Designing a minibinder for a Cohnella Rieske protein

The target is the Rieske (2Fe-2S) protein from Cohnella.

Target sequence: MKQVVCSSDDLVPGQKRAVQIGLRSVVLVRMNSGEYCALLNVCPHQGARLSDGELTGTTLPADVGEYVFGRENEVLRCPWHRWEFDVTSGNALFNDRRACVKRYEVTVEEGNVVIHY

Starting binder sequence: DRERRRYSEEIEKLYNAIEKLAKKGDKKYEDKIWELYKMLTYAYEALKTRGLADKKDEKLYKRGKKIIDEFFQ

A model of the two together, with the target as the first chain:
């Protein structure tokens, strides 16, 4: 099934928005690349709305004594307990890496953002 | 050997910093504790993926993770 959720120009890169897909809330993200990602709007830890969190980057692997930050606007941080999720896969990046958020396929069709479910 | 010592020392430093800040119990340290935990995770993984992590490294990492779980609930 699929649903048009907005115009492809409604979000600028770095923005996110909660959208309703049937009975489910989904957080739509536009990354710096211009590509869209969509995740179920529920943190698997304790059920926080992920859209209330922050679209950000994260700490990357680095050598001893180095701090490297990257992947800006590709990481969704839960507002309650700071769990971080890769928006392209829905996978948790730290805490319990077996945890994931359901990912939805997103396409742009005739100038509209379409979520497939 | 030298690389192992560098990372094991870093793991211990990061764990000690996490423990010290978490014991204060003040929510203003949340962001710093979280950043330290991410750095601790990567330092441990640098050794673990190479088969170089010893029991102390693993113990400190697991203690750090437990502190994080308790601090953030």
């Amino acid at each position: 099934m699929k649903q048009v959720v907005c115009s492809s120009d409604d979000l600028v890169p770095g923005q996110k928005r909660a959208v309703q897909i049937g009975l489910r809330s989904v957080v739509l993200v536009r990354m710096n690349s211009g590509e869209y990602c969509a995740l179920l709007n529920v943190c698997p830890h304790q059920g926080a709305r992920l859209s209330d969190g922050e679209l950000t980057g994260t700490t990357l692997p680095a050598d001893v004594g180095e701090y490297v930050f990257g992947r800006e606007n590709e990481v969704l941080r839960c507002p309650w307990h700071r769990w971080e999720f890769d928006v392209t896969s829905g996978n948790a990046l730290f805490n319990d890496r077996r945890a994931c958020v359901k990912r939805y396929e997103v396409t742009v069709e005739e100038g509209n953002v379409v979520i497939h479910y | 050997d030298r690389e192992r010592r560098r990372y094991s020392e870093e793991i211990e430093k990061l764990y000690n910093a996490i423990e010290k800040l978490a014991k204060k119990g003040d929510k203003k340290y949340e962001d710093k504790i979280w950043e330290l935990y991410k750095m601790l995770t990567y330092a441990y993984e640098a050794l673990k993926t190479r088969g170089l992590a010893d029991k102390k490294d693993e113990k400190l990492y697991k203690r750090g993770k437990k502190i994080i779980d308790e601090f953030f609930q």

All structures and binding outcomes here come from computational predictions of the complex, and none is measured.

The first design changes the binder by E to S at position 30, E to D at 35 and I to F at 68. Modeling suggests that it loses affinity. In helix 2, the small, neutral S30 gives up a salt bridge to target R82, while the shorter D35 keeps its hydrogen bond to target T59 but loses the one to Y67. F68 only grazes the target. The lost polar contacts are the likely cost, and the starting binder remains the parent sequence.

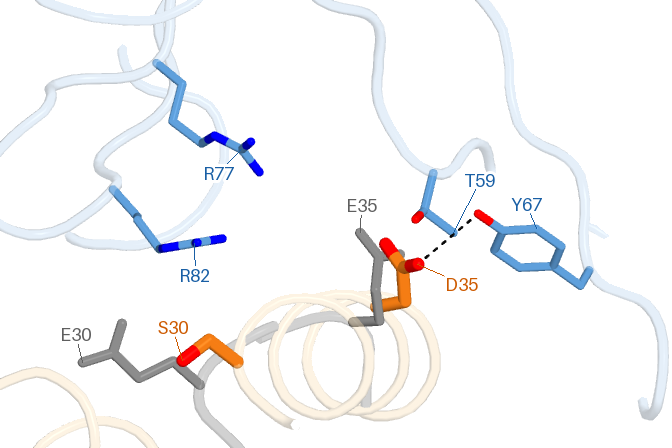
E to D at 35 and E to S at 30 beside target T59, Y67 and R82, with old side chains gray, new ones orange and target residues blue. In every panel, a dashed line is a polar contact in that particular model; only those that persist from model to model count as bonds in the text.

Following A to E at position 17, E to D at 30 and M to Q at 39, the target is predicted to be bound better. Q39 settles against target Y67, which methionine only brushed, and binder E10 gains a hydrogen bond to that tyrosine. This may outweigh D30 losing the salt bridge to target R82. E17 makes no lasting contact. All three substitutions pass into the parent sequence.

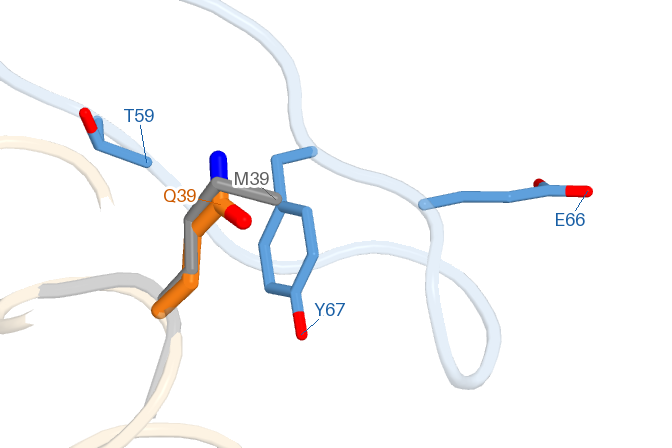
M to Q at 39 beside target T59, E66 and Y67.

The sequence containing I to V at position 11, L to F at 40 and D to S at 54 is modeled to bind more tightly. None of these positions holds onto the target before or after, but binder D30 now forms a salt bridge with target R82. A subtle adjustment of the helices could be responsible, though the contacts do not show how. This becomes the parent sequence.

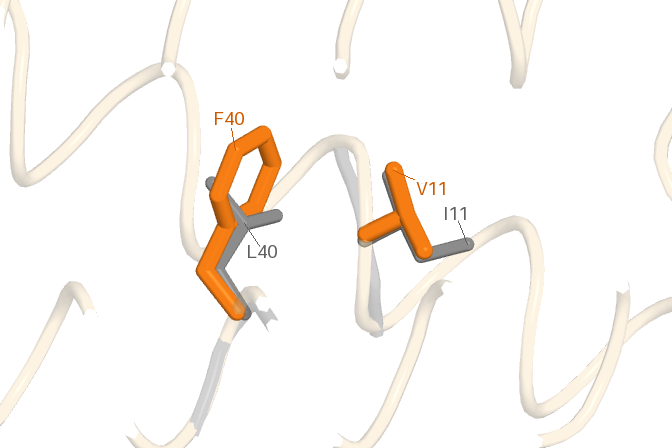
I to V at 11 and L to F at 40, with no target residue near enough to draw.

With E to Y at position 10, D to E at 31 and E to A at 45 included, the binder is expected to underperform the parent sequence. Y10, in helix 1, rests on target V64 and G65 and trades the hydrogen bond to Y67 for one to the G65 backbone. E31 keeps its salt bridge to target R82, but binder D30 loses its own, and A45 has neither the charge nor the reach to pair with target R97. The substitutions are dropped.

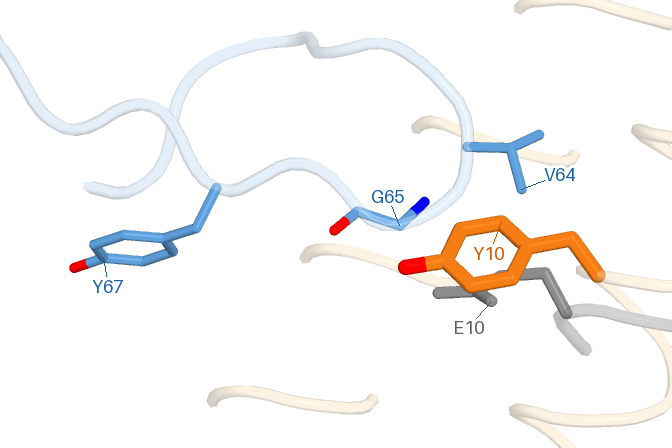
E to Y at 10 beside target V64, G65 and Y67.

When it comes to E to H at position 10, W to R at 34 and E to D at 45, predicted binding gets much worse. W34 lies across target R82, W83, E84 and N95 and hydrogen-bonds to E84. Arginine reaches the target's H81 backbone and F94 instead, and puts a positive charge against R82, probably a poor exchange for the broad ring. H10 also lets go of target Y67, and D45 of target R97.

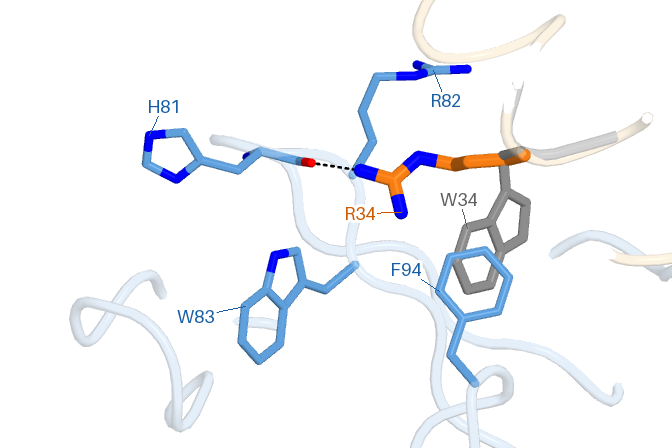
W to R at 34 beside target H81, R82, W83 and F94, with the old binder overlaid on the new pose.

When Y to F at position 7, Y to F at 37 and E to Q at 45 are applied, the modeled interaction weakens. F7 leans on target V64 just as tyrosine does. F37, lacking a hydroxyl, loses the hydrogen bond to the target's N95 backbone and moves onto F94, while neutral Q45 gives up the salt bridge to target R97. The changes at 37 and 45 look the likelier causes.

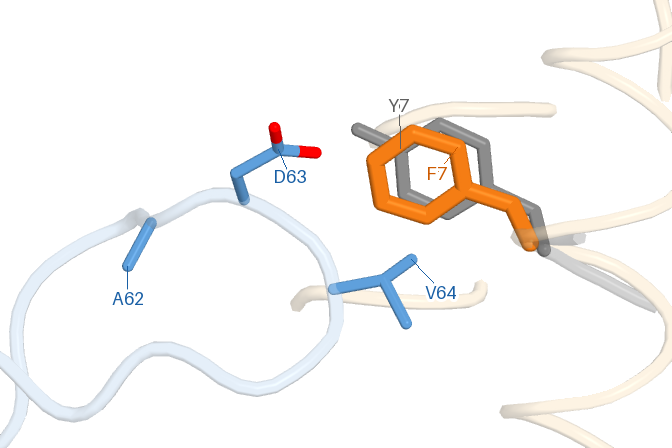
Y to F at 7 beside target A62, D63 and V64.

Modeling suggests a large loss of affinity upon E to D at position 10, Q to K at 39 and Y to H at 42. The new side chains keep most of the old contacts: D10 and K39 still engage target Y67, and H42 still meets target T59, L60, P61 and F94. Elsewhere, binder Y37 leaves target N95 and binder K38 loses its hydrogen bond to target T58. These changes hardly explain so large a drop.

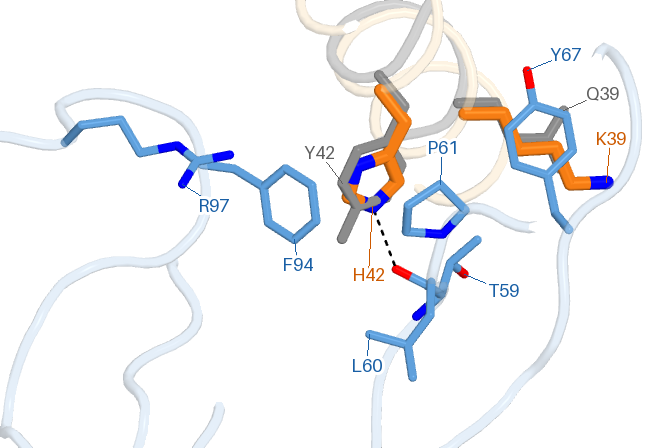
Y to H at 42 and Q to K at 39 beside target T59, L60, P61, Y67 and F94.

After E to Q at position 10, D to E at 30 and Q to N at 39, the target is predicted to be bound far worse than by the parent sequence. No reliable pose emerges, so the new contacts are unknown. Binder E10 and Q39 both meet target Y67 in the parent, and neutralizing one while shortening the other may loosen that patch.

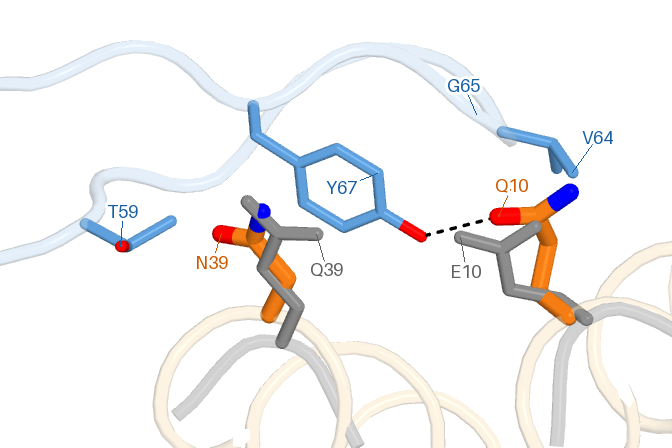
E to Q at 10 and Q to N at 39 beside target V64, G65 and Y67.

The sequence containing E to W at position 45, L to K at 52 and F to W at 71 is computed to bind more tightly. W45 replaces the salt bridge to target R97 with packing against both R97 and F94, and binder W34 and Y37 close in on F94 too. A large aromatic ring can cover a phenylalanine and an arginine together, which plausibly repays the lost charge pair. K52 and W71 make no lasting contact, though indirect help cannot be excluded. All three join the parent sequence.

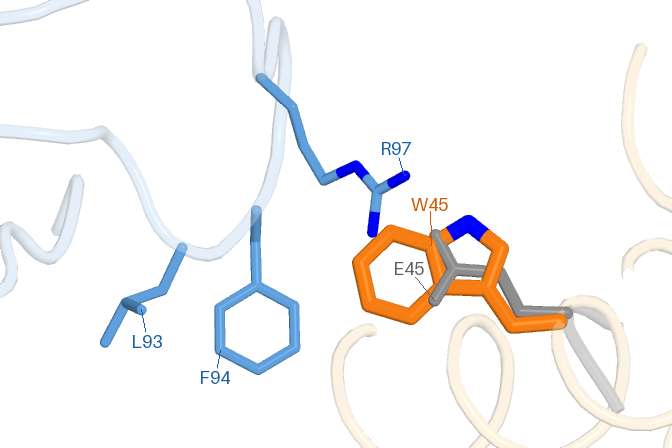
E to W at 45 beside target L93, F94 and R97.

As long as D to I at position 30, W to F at 34 and K to E at 65 are included, the binder should fall far short of the parent in predicted affinity. I30 touches target R82 but cannot pair with its charge. F34 keeps only R82 from tryptophan's wide footprint and has no ring NH to offer target E84. In helix 3, E65 loses touch with target N95. The result again suggests that position 34 needs tryptophan's size and hydrogen bond.

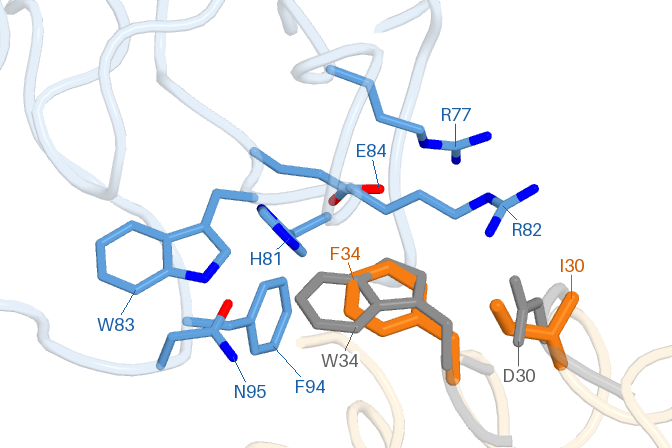
W to F at 34 and D to I at 30 beside target R82, W83, E84, F94 and N95.

As for Y to W at position 7, E to S at 10 and Y to Q at 42, computed binding gets much worse. The binder shifts on the target. W7 leaves target V64 and only skims G65, and S10 makes no lasting contact. Q42 finds backbone hydrogen bonds at target L60 and V68 but abandons P61 and F94, nonpolar surfaces that probably suit a ring better than an amide.

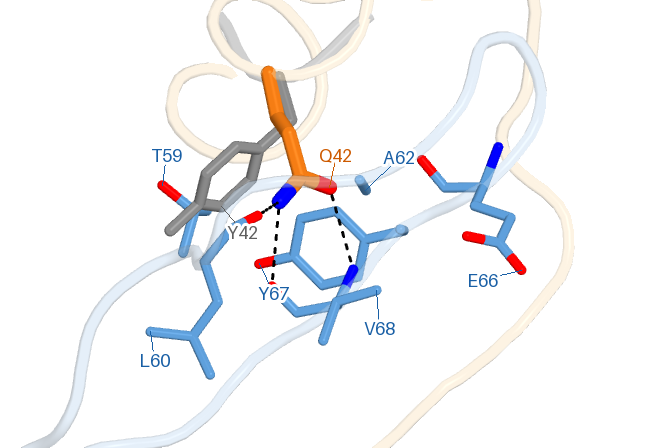
Y to Q at 42 beside target T59, L60, Y67 and V68, with the old binder overlaid on the new pose.

When D to Q at position 31, Y to W at 37 and T to Q at 41 are applied, predicted binding weakens sharply. The binder has no dependable placement. Q31 removes a charge that pairs with target R82, and the larger side chains at 37 and 41 may crowd target F94, where tyrosine and threonine already fit.

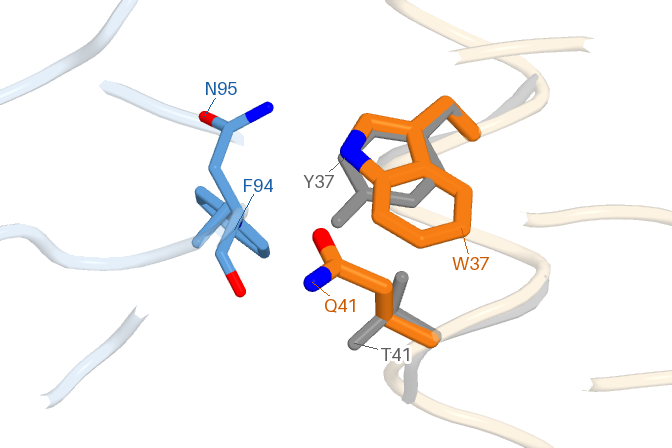
T to Q at 41 and Y to W at 37, overlaid on the parent's pose beside target F94 and N95.

Modeling suggests that, upon E to I at position 10, L to I at 14 and E to K at 35, the binder loses much of its affinity. Its pose is too uncertain to read. Isoleucine cannot make E10's hydrogen bond to target Y67, and K35 reverses the charge of a residue that hydrogen-bonds to target T59. Either may matter more than the change to L14, which is barely in contact.

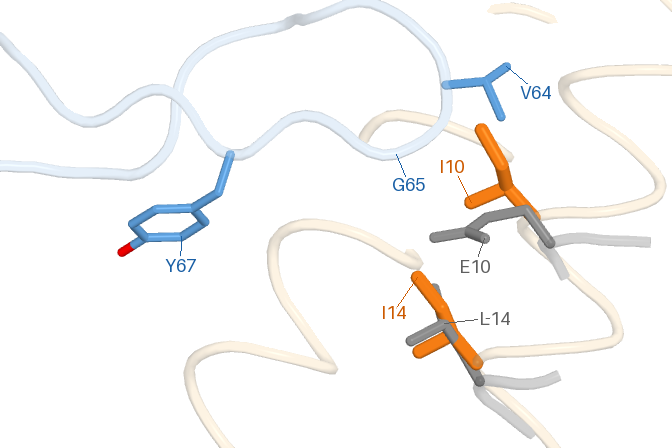
E to I at 10 and L to I at 14 beside target V64, G65 and Y67.

Following Y to E at position 37, K to F at 38 and Q to T at 73, the target is expected to be bound far worse. No trustworthy complex is predicted. In the parent, K38 hydrogen-bonds to target T58 and T59 and forms a salt bridge with E84, none of which a phenylalanine side chain can do. E37 also removes a ring from target F94 and N95. The old Q73 bonds to target H81 through its backbone, so its side chain may matter less.

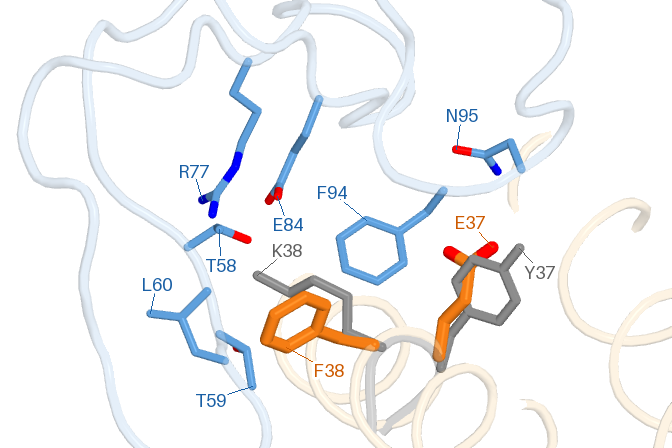
K to F at 38 and Y to E at 37, overlaid on the parent's pose beside target T58, T59, E84, F94 and N95.

The sequence containing D to E at position 30, A to S at 43 and W to E at 45 binds much more loosely in the model. E30 keeps the salt bridge to target R82, S43 adds a hydrogen bond to target Y67, and E45 restores the salt bridge to target R97. However, position 45 no longer covers target F94, and binder W34 loses its packing on target W83, E84 and F94. Aromatic packing here appears to be worth more than the added polar contacts.

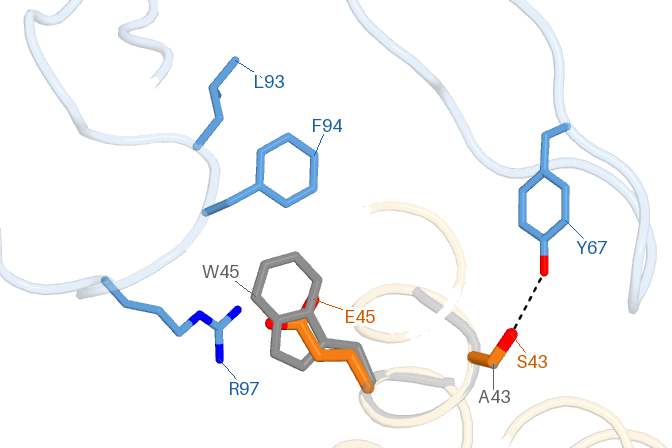
W to E at 45 and A to S at 43 beside target Y67, F94 and R97.

With Y to F at position 7, E to Q at 35 and K to R at 65 included, the binder is predicted to trail the parent sequence badly. The substitutions are conservative, yet no convincing pose remains. The original residues meet target V64, T59 and N95, respectively. Losing the charge at 35 is one possible cause, but there are no new contacts to settle it.

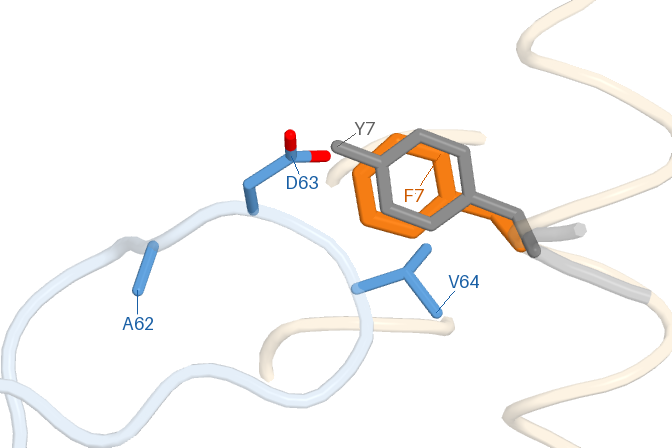
Y to F at 7 beside target A62, D63 and V64.

Now, when it comes to E to K at position 10, Y to M at 37 and Y to E at 42, modeled binding gets far worse. The binder's position is again uncertain. Both tyrosines lie against target F94 and hydrogen-bond to the target's backbone, so replacing them probably strips the center of the interface. K10 also reverses the charge beside target Y67.

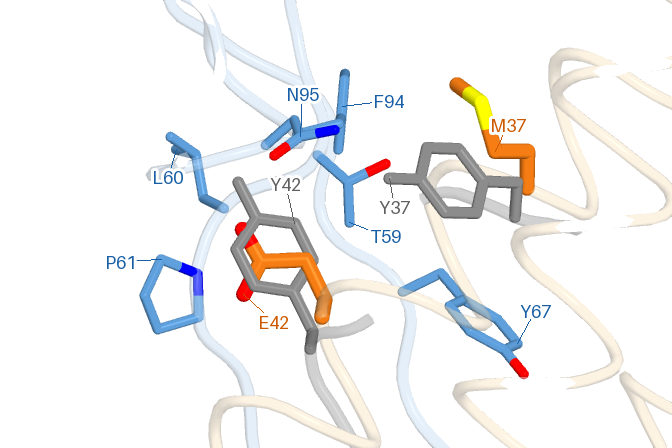
Y to E at 42 and Y to M at 37 beside target T59, L60, P61, F94 and N95.

When E to M at position 35, Q to R at 39 and F to L at 72 are applied, the predicted interaction weakens greatly. No pose can be trusted. Methionine is a poor stand-in for E35's hydrogen bond to target T59, R39 brings bulk and charge to where glutamine meets target Y67, and L72 removes the ring lying on target H81 and R82. Any of these could contribute.

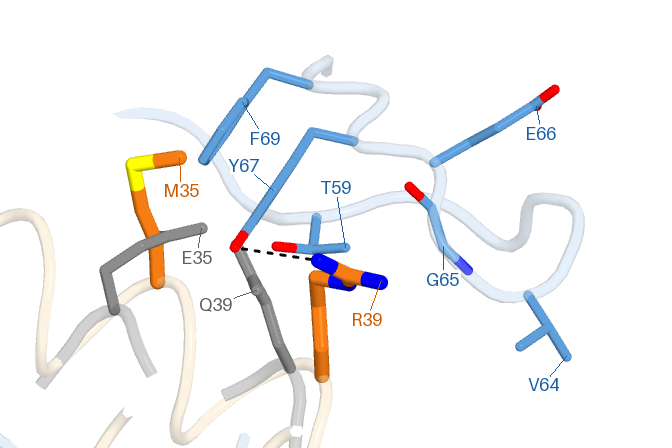
Q to R at 39 and E to M at 35 beside target T59, E66 and Y67.

The best design overall is the one that introduces W45, K52 and W71, on top of the earlier V11, E17, D30, Q39, F40 and S54. It has a confidently modeled interface and is predicted to bind far better than the starting binder.

Final binder sequence: DRERRRYSEEVEKLYNEIEKLAKKGDKKYDDKIWELYKQFTYAYWALKTRGKASKKDEKLYKRGKKIIDEWFQ

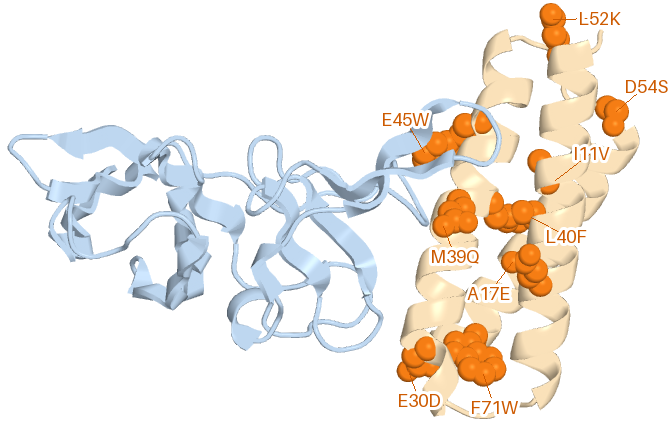
The final complex, with the target pale blue, the binder pale orange and side chains that differ from the start as orange spheres.

The predictions favor a binder whose second helix surrounds target F94 with aromatic side chains. Binder W34 spans target R82 to E84, F94 and N95, Y37 and Y42 combine ring packing with hydrogen bonds to the target's backbone, and W45 covers target F94 and R97. The small T41 fits among them.

Around this core, they favor lysine at binder position 38 for target T58, T59 and E84, aspartates at 30 and 31 for target R82, and glutamate at 35 for target T59. Target Y67 is best served by binder E10 and Q39. At the edges, binder R6 pairs with target D63, Y7 rests on target V64, K65 on target N95, and F72 on target H81 and R82.

Since every design changes several residues together, these preferences are inferences. The predictions argue against replacing the aromatics at 34, 37 and 42, even with other rings, against giving up W45 to recover a salt bridge, and against altering E10, E35 or K38.